Interviewer: The target is a tetratricopeptide repeat-containing protein from Gammaproteobacteria: MDLQDFNGDGLYFDEPQSAALDRLLAAAAEQYAEGGAEPPLLAAQALAPDNLSVLVGLYRFYYYQHRYQDALHIALRVMAVVGPRLGLPADWRHIDQDALVMAAARGIGLLRFHLLALKGAGYLCLRLGRFEQGKAMLVKVVELDTDNRLGARLLLDVLAANNAEIVTFPIAATAETRP

The starting binder is a nanobody, numbered sequentially along its chain: QVQLVESGGGLVQAGGSLRLSCAASGRTDGIDLMGWFRQAQGKEREFVATILISDGSAYYTNSVKGRFTISRDDATNTVYLQMNSLKPEDTAIYYCAALRKVTSDDDDGPIVTSYWGQGTQVTVSS

Predicted starting complex, target first:
């Protein structure tokens, strides 16, 4: 399961939500296909900036609209919200097996959700041409997901198979990201 | 810091009109949405209308569609809510809200903050 496929109706989040928030999320769902979901989603975010159902709604919207930079920002925000609740280090590079054991004791469902956000961020970095960052994120998910339940190994295998093509086309992105 | 100041509330008879204003000041760069919420006595705050700064698209709760219009003056960072055909059930404190999103070149992820005005009372007598 990927973060964009999460339907979000309280399955992972044991948090009370106001009726106003629920109505805005429902309105966004009804207007999804034409790109009309952004105003009600941002209005929901104004009510509850860190609400995970709102963040998942925004992520799904941006992902399917091919607004990958916006989707990446949401995935990073999900990690910033969830990580402290699990006692995880702020820098995902520093998550180790001891941190995982502590996080699982606090909430295995939220931990899985955090790892899905890291996987999503890694994939989106690859789509945006940030190959080293995306690879590092996916390698981390594979290290932490010993049974490969999140499927990050497949993405790394695809990246490795294309390595020669990536090298022979040094992307002007390094020149474009120069100030 | 963003500061929001509402004005234009008051007492009006049913069927009447009011125009609310919300002026944004301070660090207004990065505001991507402004809008109106309301709270009647003893009830939860509810959404009324919003406008996206990027393209001016507006969204309204069903109970106000066709009666209320949200608009924005970019030159003054002011958002308006024109309320026509007012009903007693529109009686509430009306709050202006702004959503500010700040992204950095360092790719640290966005900081998202909501800001709220103090509210302006709207009372619609029957």
């Amino acid at each position: 399961m990927d973060l964009q496929d999460f339907n979000g109706d309280g399955l992972y989040f044991d948090e009370p939500q106001s009726a106003a928030l629920d109505r805005l999320l429902a309105a966004a769902a009804e207007q999804y296909a034409e790109g009309g979901a952004e105003p009600p989603l941002l209005a929901a975010q104004a009510l509850a900036p860190d609400n995970l159902s709102v963040l998942v709604g925004l992520y799904r919207f941006y992902y399917y609209q091919h607004r990958y930079q916006d989707a990446l920002h949401i995935a990073l925000r999900v990690m910033a919200v969830v990580g402290p609740r699990l006692g995880l280090p702020a820098d995902w590079r520093h998550i180790d097996q001891d941190a995982l054991v502590m996080a699982a004791a606090r909430g295995i469902g939220l931990l899985r959700f955090h790892l899905l956000a890291l996987k999503g961020a890694g994939y989106l970095c690859l789509r945006l041409g940030r190959f080293e960052q995306g690879k590092a994120m996916l390698v981390k998910v594979v290290e932490l997901d010993t049974d490969n339940r999140l499927g990050a190994r497949l993405l790394l295998d695809v990246l490795a198979a294309n390595n020669a093509e990536i090298v022979t086309f040094p992307i002007a992105a390094t020149a474009e990201t120069r100030p | 810091q963003v500061q929001l100041v509402e004005s234009g509330g008051g007492l009006v008879q049913a069927g009447g009109s009011l125009r609310l204003s919300c002026a944004a000041s301070g660090r207004t760069d990065g505001i991507d949405l402004m809008g109106w919420f309301r709270q009647a006595q003893g009830k939860e705050r509810e959404f009324v209308a919003t406008i996206l700064i990027s393209d001016g698209s507006a969204y309204y709760t069903n109970s106000v569609k066709g009666r209320f219009t949200i608009s924005r003056d970019d030159a003054t960072n002011t958002v308006y809510l024109q309320m026509n055909s007012l009903k007693p059930e529109d009686t509430a404190i009306y709050y202006c809200a702004a959503l500010r999103k700040v992204t950095s070149d360092d790719d640290d992820g966005p900081i998202v903050t909501s800001y709220w005005g103090q509210g302006t009372q709207v009372t619609v007598s029957s």

Where do they meet?

Designer: On a mostly helical face of the target, around Pro39, Leu42, Ala43, Gln45, Ala46 and Leu47. The binder covers it with its three CDR loops and aromatic framework residues. Every structure and binding outcome here is computed, not measured. Each mutant is compared with the parent, meaning the best design so far.

Interviewer: Does S114P, in CDR3, hurt binding?

Designer: No, predicted binding is essentially unchanged, so we keep the parent. Ser114 rests against the target's Ala46 and hydrogen-bonds to its backbone. Proline cannot donate that bond, but it touches both Ala46 and the target's Pro49, which may compensate.

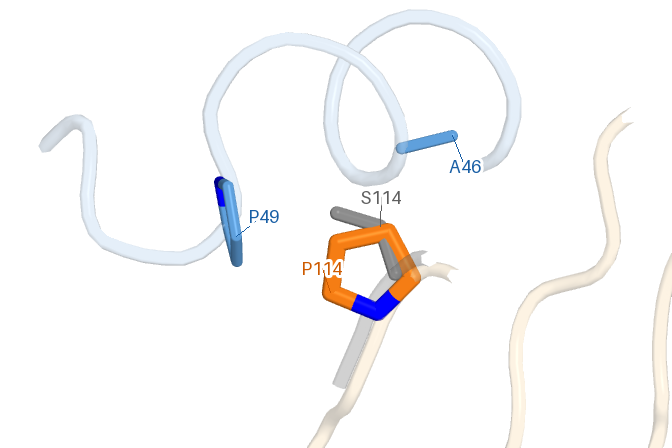
S114P beside the target's Ala46 and Pro49, with the old side chain gray, the new one orange and target residues blue. Dashes in these pictures mark polar contacts in a single prediction; the description keeps to bonds found in a majority of the models.

Interviewer: Does S114Y improve on the parent?

Designer: No, predicted binding declines sharply. The mutant has no reliable docked position, so its contacts are unknown. A large ring may fit poorly where serine meets the target's Ala46.

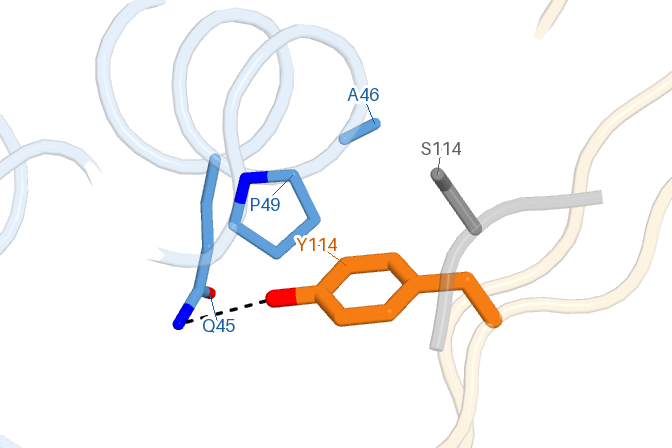
S114Y with the target's Gln45, Ala46 and Pro49.

Interviewer: With T103Y and S114I together in CDR3, is the binder a weaker or stronger partner?

Designer: Weaker, the prediction suggests. Thr103 only grazes the target's His73, while Tyr103 hydrogen-bonds to its Asp70. Ile114 touches the target's Ala46 and Pro49 but loses serine's hydrogen bond. Elsewhere, the binder's Thr50, Leu99 and Val112 lose packing contacts. Its Lys101 gains a hydrogen bond to the target's Tyr62, but Lys101 and Asp32 now approach like charges, the target's Arg67 and Glu38 respectively. Neither change can be blamed alone.

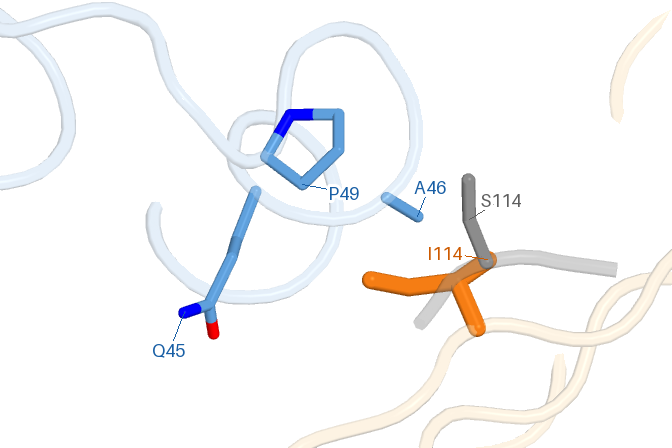
S114I with the target's Gln45, Ala46 and Pro49.

Interviewer: Would T50Y in CDR2, with K101N in CDR3, help or hurt?

Designer: Hurt, and badly: the prediction finds no dependable binding arrangement. In the parent, Thr50 lies against the target's Pro39, and Lys101 hardly reaches its Asp70. Tyrosine might crowd Pro39, but the two effects cannot be separated.

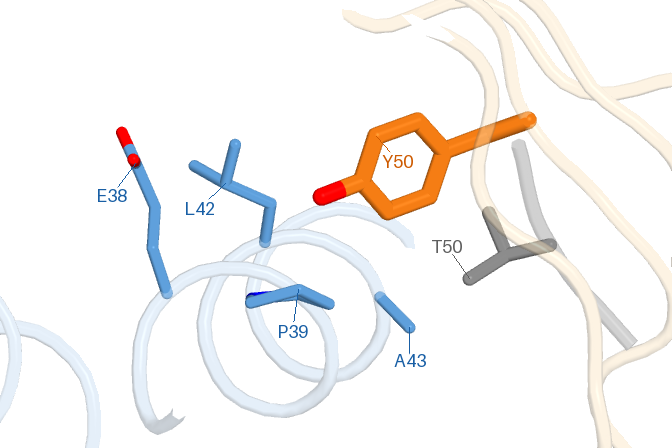
T50Y with the target's Glu38, Pro39, Leu42 and Ala43.

Interviewer: Do L99S and T103E, both in CDR3, hurt binding?

Designer: Yes, they are predicted to hurt greatly, leaving the docking uncertain. Leu99 covers the target's Leu42, Gln45 and Ala46, which a small, polar serine probably cannot do. Glu103 also adds a negative charge where threonine skims the target's His73, so either change could contribute.

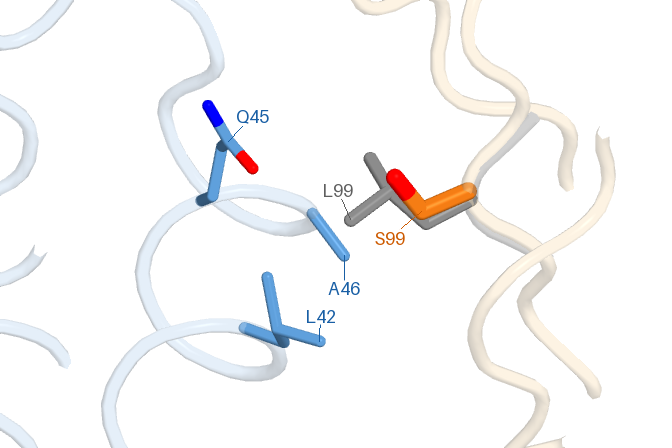
L99S with the target's Leu42, Gln45 and Ala46.

Interviewer: Compared with the parent, does K101W improve binding?

Designer: Yes, predicted binding improves, and this mutant becomes the parent. Lysine makes only a glancing contact with the target's Asp70. Tryptophan lies against the target's Gln45, His73 and Ile74 and hydrogen-bonds to Gln45. Its broad ring, with an NH donor, seems suited to this partly polar, partly hydrophobic surface. The binder's Leu33 also gains contact with the target's Ala43, and its Pro110 with the target's Arg77.

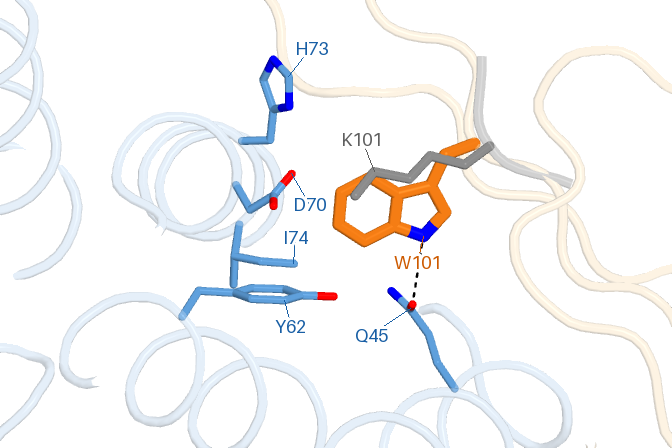
K101W among the target's Gln45, Tyr62, Asp70, His73 and Ile74.

Interviewer: Is the V112T mutant, changed in CDR3, a weaker or stronger partner?

Designer: Much weaker, by the prediction, so the parent stays. Val112 touches the target's Gln45 and Arg77, while threonine keeps only Gln45. The binder's Pro110 also loses its packing and backbone hydrogen bond to Arg77. Swapping a methyl for a hydroxyl seems to loosen this stretch of loop, at least in this parent.

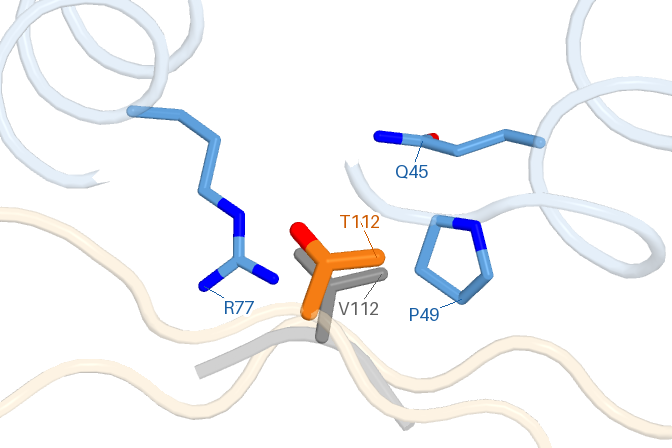
V112T with the target's Gln45, Pro49 and Arg77.

Interviewer: Would T50W and S57R, both in CDR2, help or hurt?

Designer: Hurt severely, according to the model, which cannot place the binder with confidence. Thr50 now sits against the target's Pro39 and Ala43, and Ser57 just brushes Pro39. Both mutants with a large ring at position 50 fare badly, suggesting limited room, though each carries a second change.

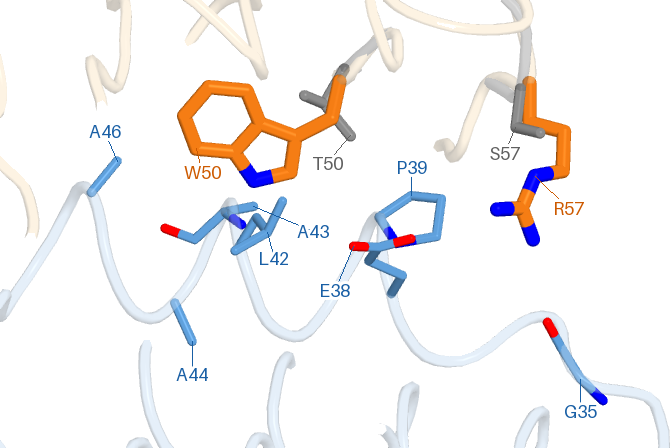
T50W and S57R, overlaid on the parent's pose, with target residues including Glu38, Pro39, Leu42 and Ala43.

Interviewer: Does I53K, in CDR2, hurt binding?

Designer: Yes, the predicted loss is large, and no trustworthy complex emerges. Ile53 has no consistent contact with the target, so the contacts don't explain this. It might support the loop's shape.

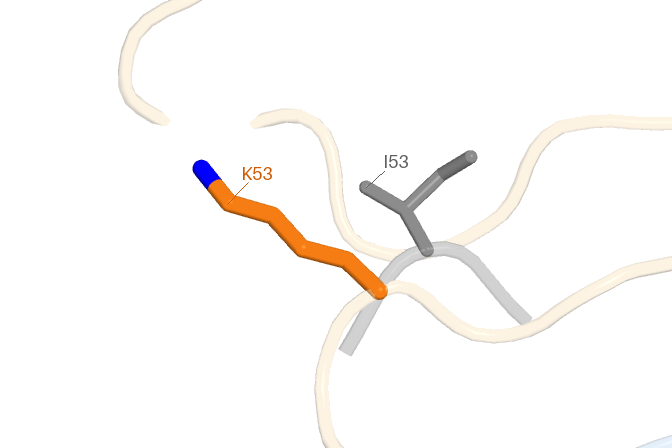
I53K, with no target residue near enough to be drawn.

Interviewer: Do L52F in CDR2 and V112Q in CDR3 improve on the parent?

Designer: No, computed binding falls steeply and the binder's placement is uncertain. Leu52 normally contacts the target's Glu38 and Pro39, and Val112 its Gln45 and Arg77. A rigid ring or a longer polar side chain could disturb those fits, but we cannot tell which matters.

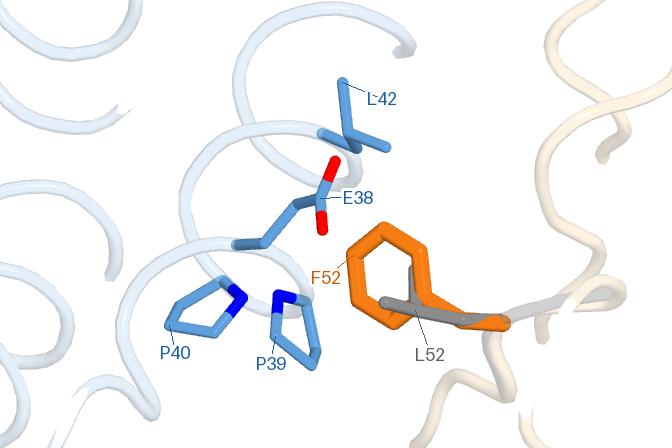
L52F, overlaid on the parent's pose, with the target's Glu38, Pro39, Pro40 and Leu42.

Interviewer: Is the S114T mutant weaker or stronger?

Designer: Far weaker, it appears from the prediction, with no convincing docked structure. Threonine keeps a hydroxyl, but its extra methyl may fit awkwardly by the target's Ala46. Size alone is an incomplete explanation, since proline is tolerated and the isoleucine mutant still docks.

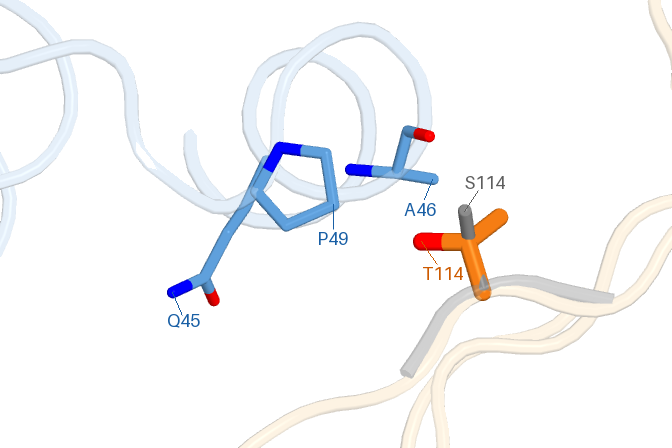
S114T, overlaid on the parent's pose, with the target's Gln45, Ala46 and Pro49.

Interviewer: Would D32R in CDR1, together with V112T, help or hurt?

Designer: Help, the prediction says, and both changes pass into the new parent. Asp32 scarcely meets the target's Leu42, whereas arginine forms salt bridges with its Glu38 and Asp70, despite lying near its positive Arg67. Thr112 again keeps Gln45 and loses Arg77. The binder's Trp101 gains the target's Leu42 and Tyr62, and its Tyr59 gains Pro39, while its Thr103 leaves His73. Because V112T alone does badly on the same parent, the gain points to Arg32, probably through charge pairing.

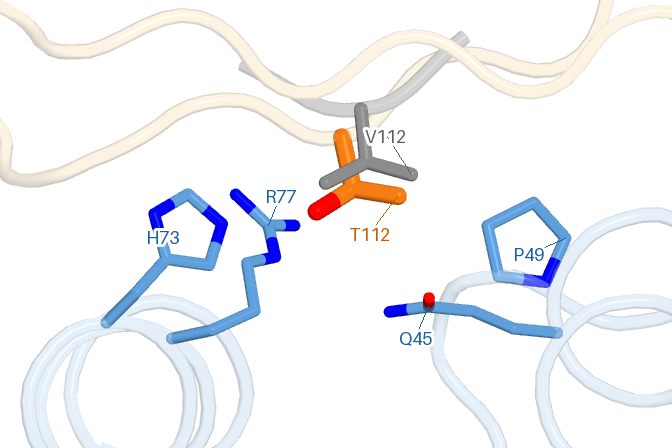
V112T with the target's Gln45, Pro49, His73 and Arg77.

Interviewer: Does W101Y hurt binding?

Designer: No, modelled binding is about the same, and tryptophan stays. Tyrosine gives up packing with the target's Leu42, Tyr62 and Asp70, but still hydrogen-bonds to Gln45 and lies against His73 and Ile74. Those shared contacts may be the ones that matter most.

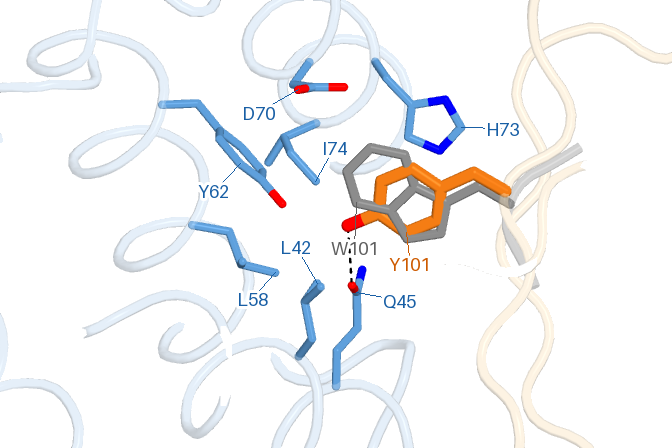
W101Y among target residues including Leu42, Gln45, Tyr62, His73 and Ile74.

Interviewer: Do V102K and P110Q, both in CDR3, improve binding?

Designer: No, predicted binding is on a par, so neither is kept. Position 102 only grazes the target's His73 either way. Pro110 rests on the target's His73, Leu76 and Arg77, with a backbone hydrogen bond to Arg77, while glutamine makes no lasting contact. The binder's Ile111 picks up Leu76 and Arg77, and its Thr112 reaches Arg77, so neighbours seem to fill in.

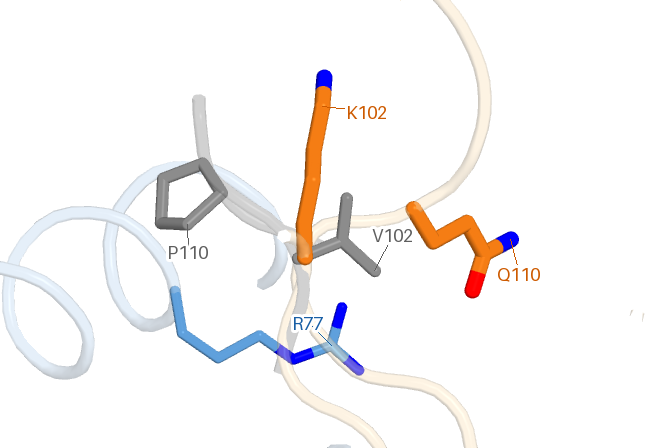
P110Q and V102K with the target's Arg77, the parent overlaid on the mutant's pose.

Interviewer: With L33K in CDR1 and S114T, is the binder weaker or stronger?

Designer: Much weaker in the prediction, which settles on no reliable arrangement. Leu33 covers the target's Leu42 and Ala43, an unlikely home for a charge. But S114T, which replaces the serine bonded to the target's Ala46, is very damaging alone in the previous parent, so lysine's share is unknown.

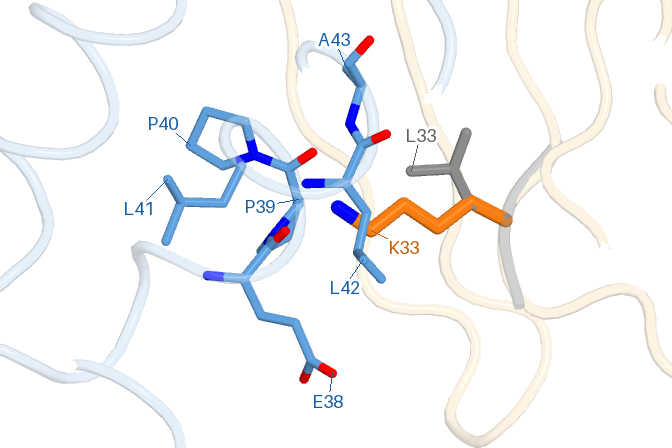
L33K, overlaid on the parent's pose, with target residues including Pro39, Leu42 and Ala43.

Interviewer: Would D107G, in CDR3, help or hurt?

Designer: Neither, really, in the prediction, and the parent stays. Asp107 lies near the target's Asp91, a like charge, while glycine has no steady contact. That repulsion may be mild, or glycine's flexibility may offset the relief.

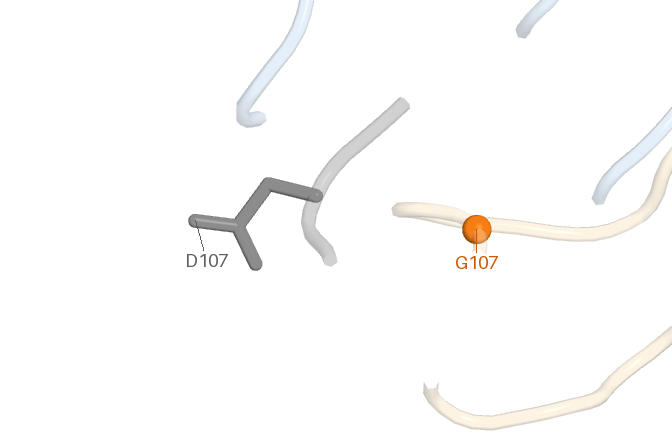
D107G, with the parent overlaid on the mutant's pose and no target residue near enough to be drawn.

Interviewer: Which design is best overall?

Designer: The one carrying D32R, K101W and V112T. It is predicted to bind far better than the start, with a confidently modelled interface: QVQLVESGGGLVQAGGSLRLSCAASGRTDGIRLMGWFRQAQGKEREFVATILISDGSAYYTNSVKGRFTISRDDATNTVYLQMNSLKPEDTAIYYCAALRWVTSDDDDGPITTSYWGQGTQVTVSS

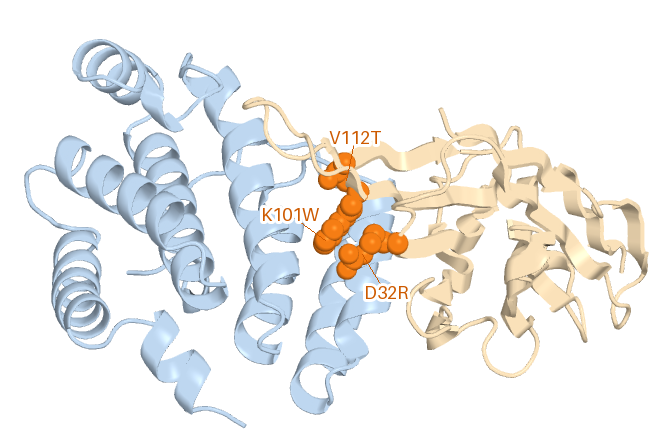
The final complex, with the target pale blue, the binder pale orange and side chains that differ from the start as orange spheres.

Interviewer: What does this target want from a binder?

Designer: The predictions favor hydrophobic cover over its central helical patch. The binder's Leu33 and Leu99 meet the target's Leu42, while Thr50, Leu52 and Tyr59 surround its Pro39. Framework residues Phe37, Phe47 and Trp116 cover the target's Leu24, Ala43 and Leu47, and Glu44 bonds to its Ala19 backbone, though these four are untested.

Beside that patch, the predictions favor arginine at binder position 32, reaching the target's Glu38 and Asp70, and a hydrogen-bonding aromatic at 101, against its Gln45, His73 and Ile74. Serine or proline suits 114. Positions 102, 107 and 110 look more forgiving.

They disfavor tyrosine or threonine at 114, lysine at 53, and threonine at 112 without Arg32. Large rings at 50 and polar replacements for Leu33 or Leu99 also look risky, although that evidence comes only from paired changes.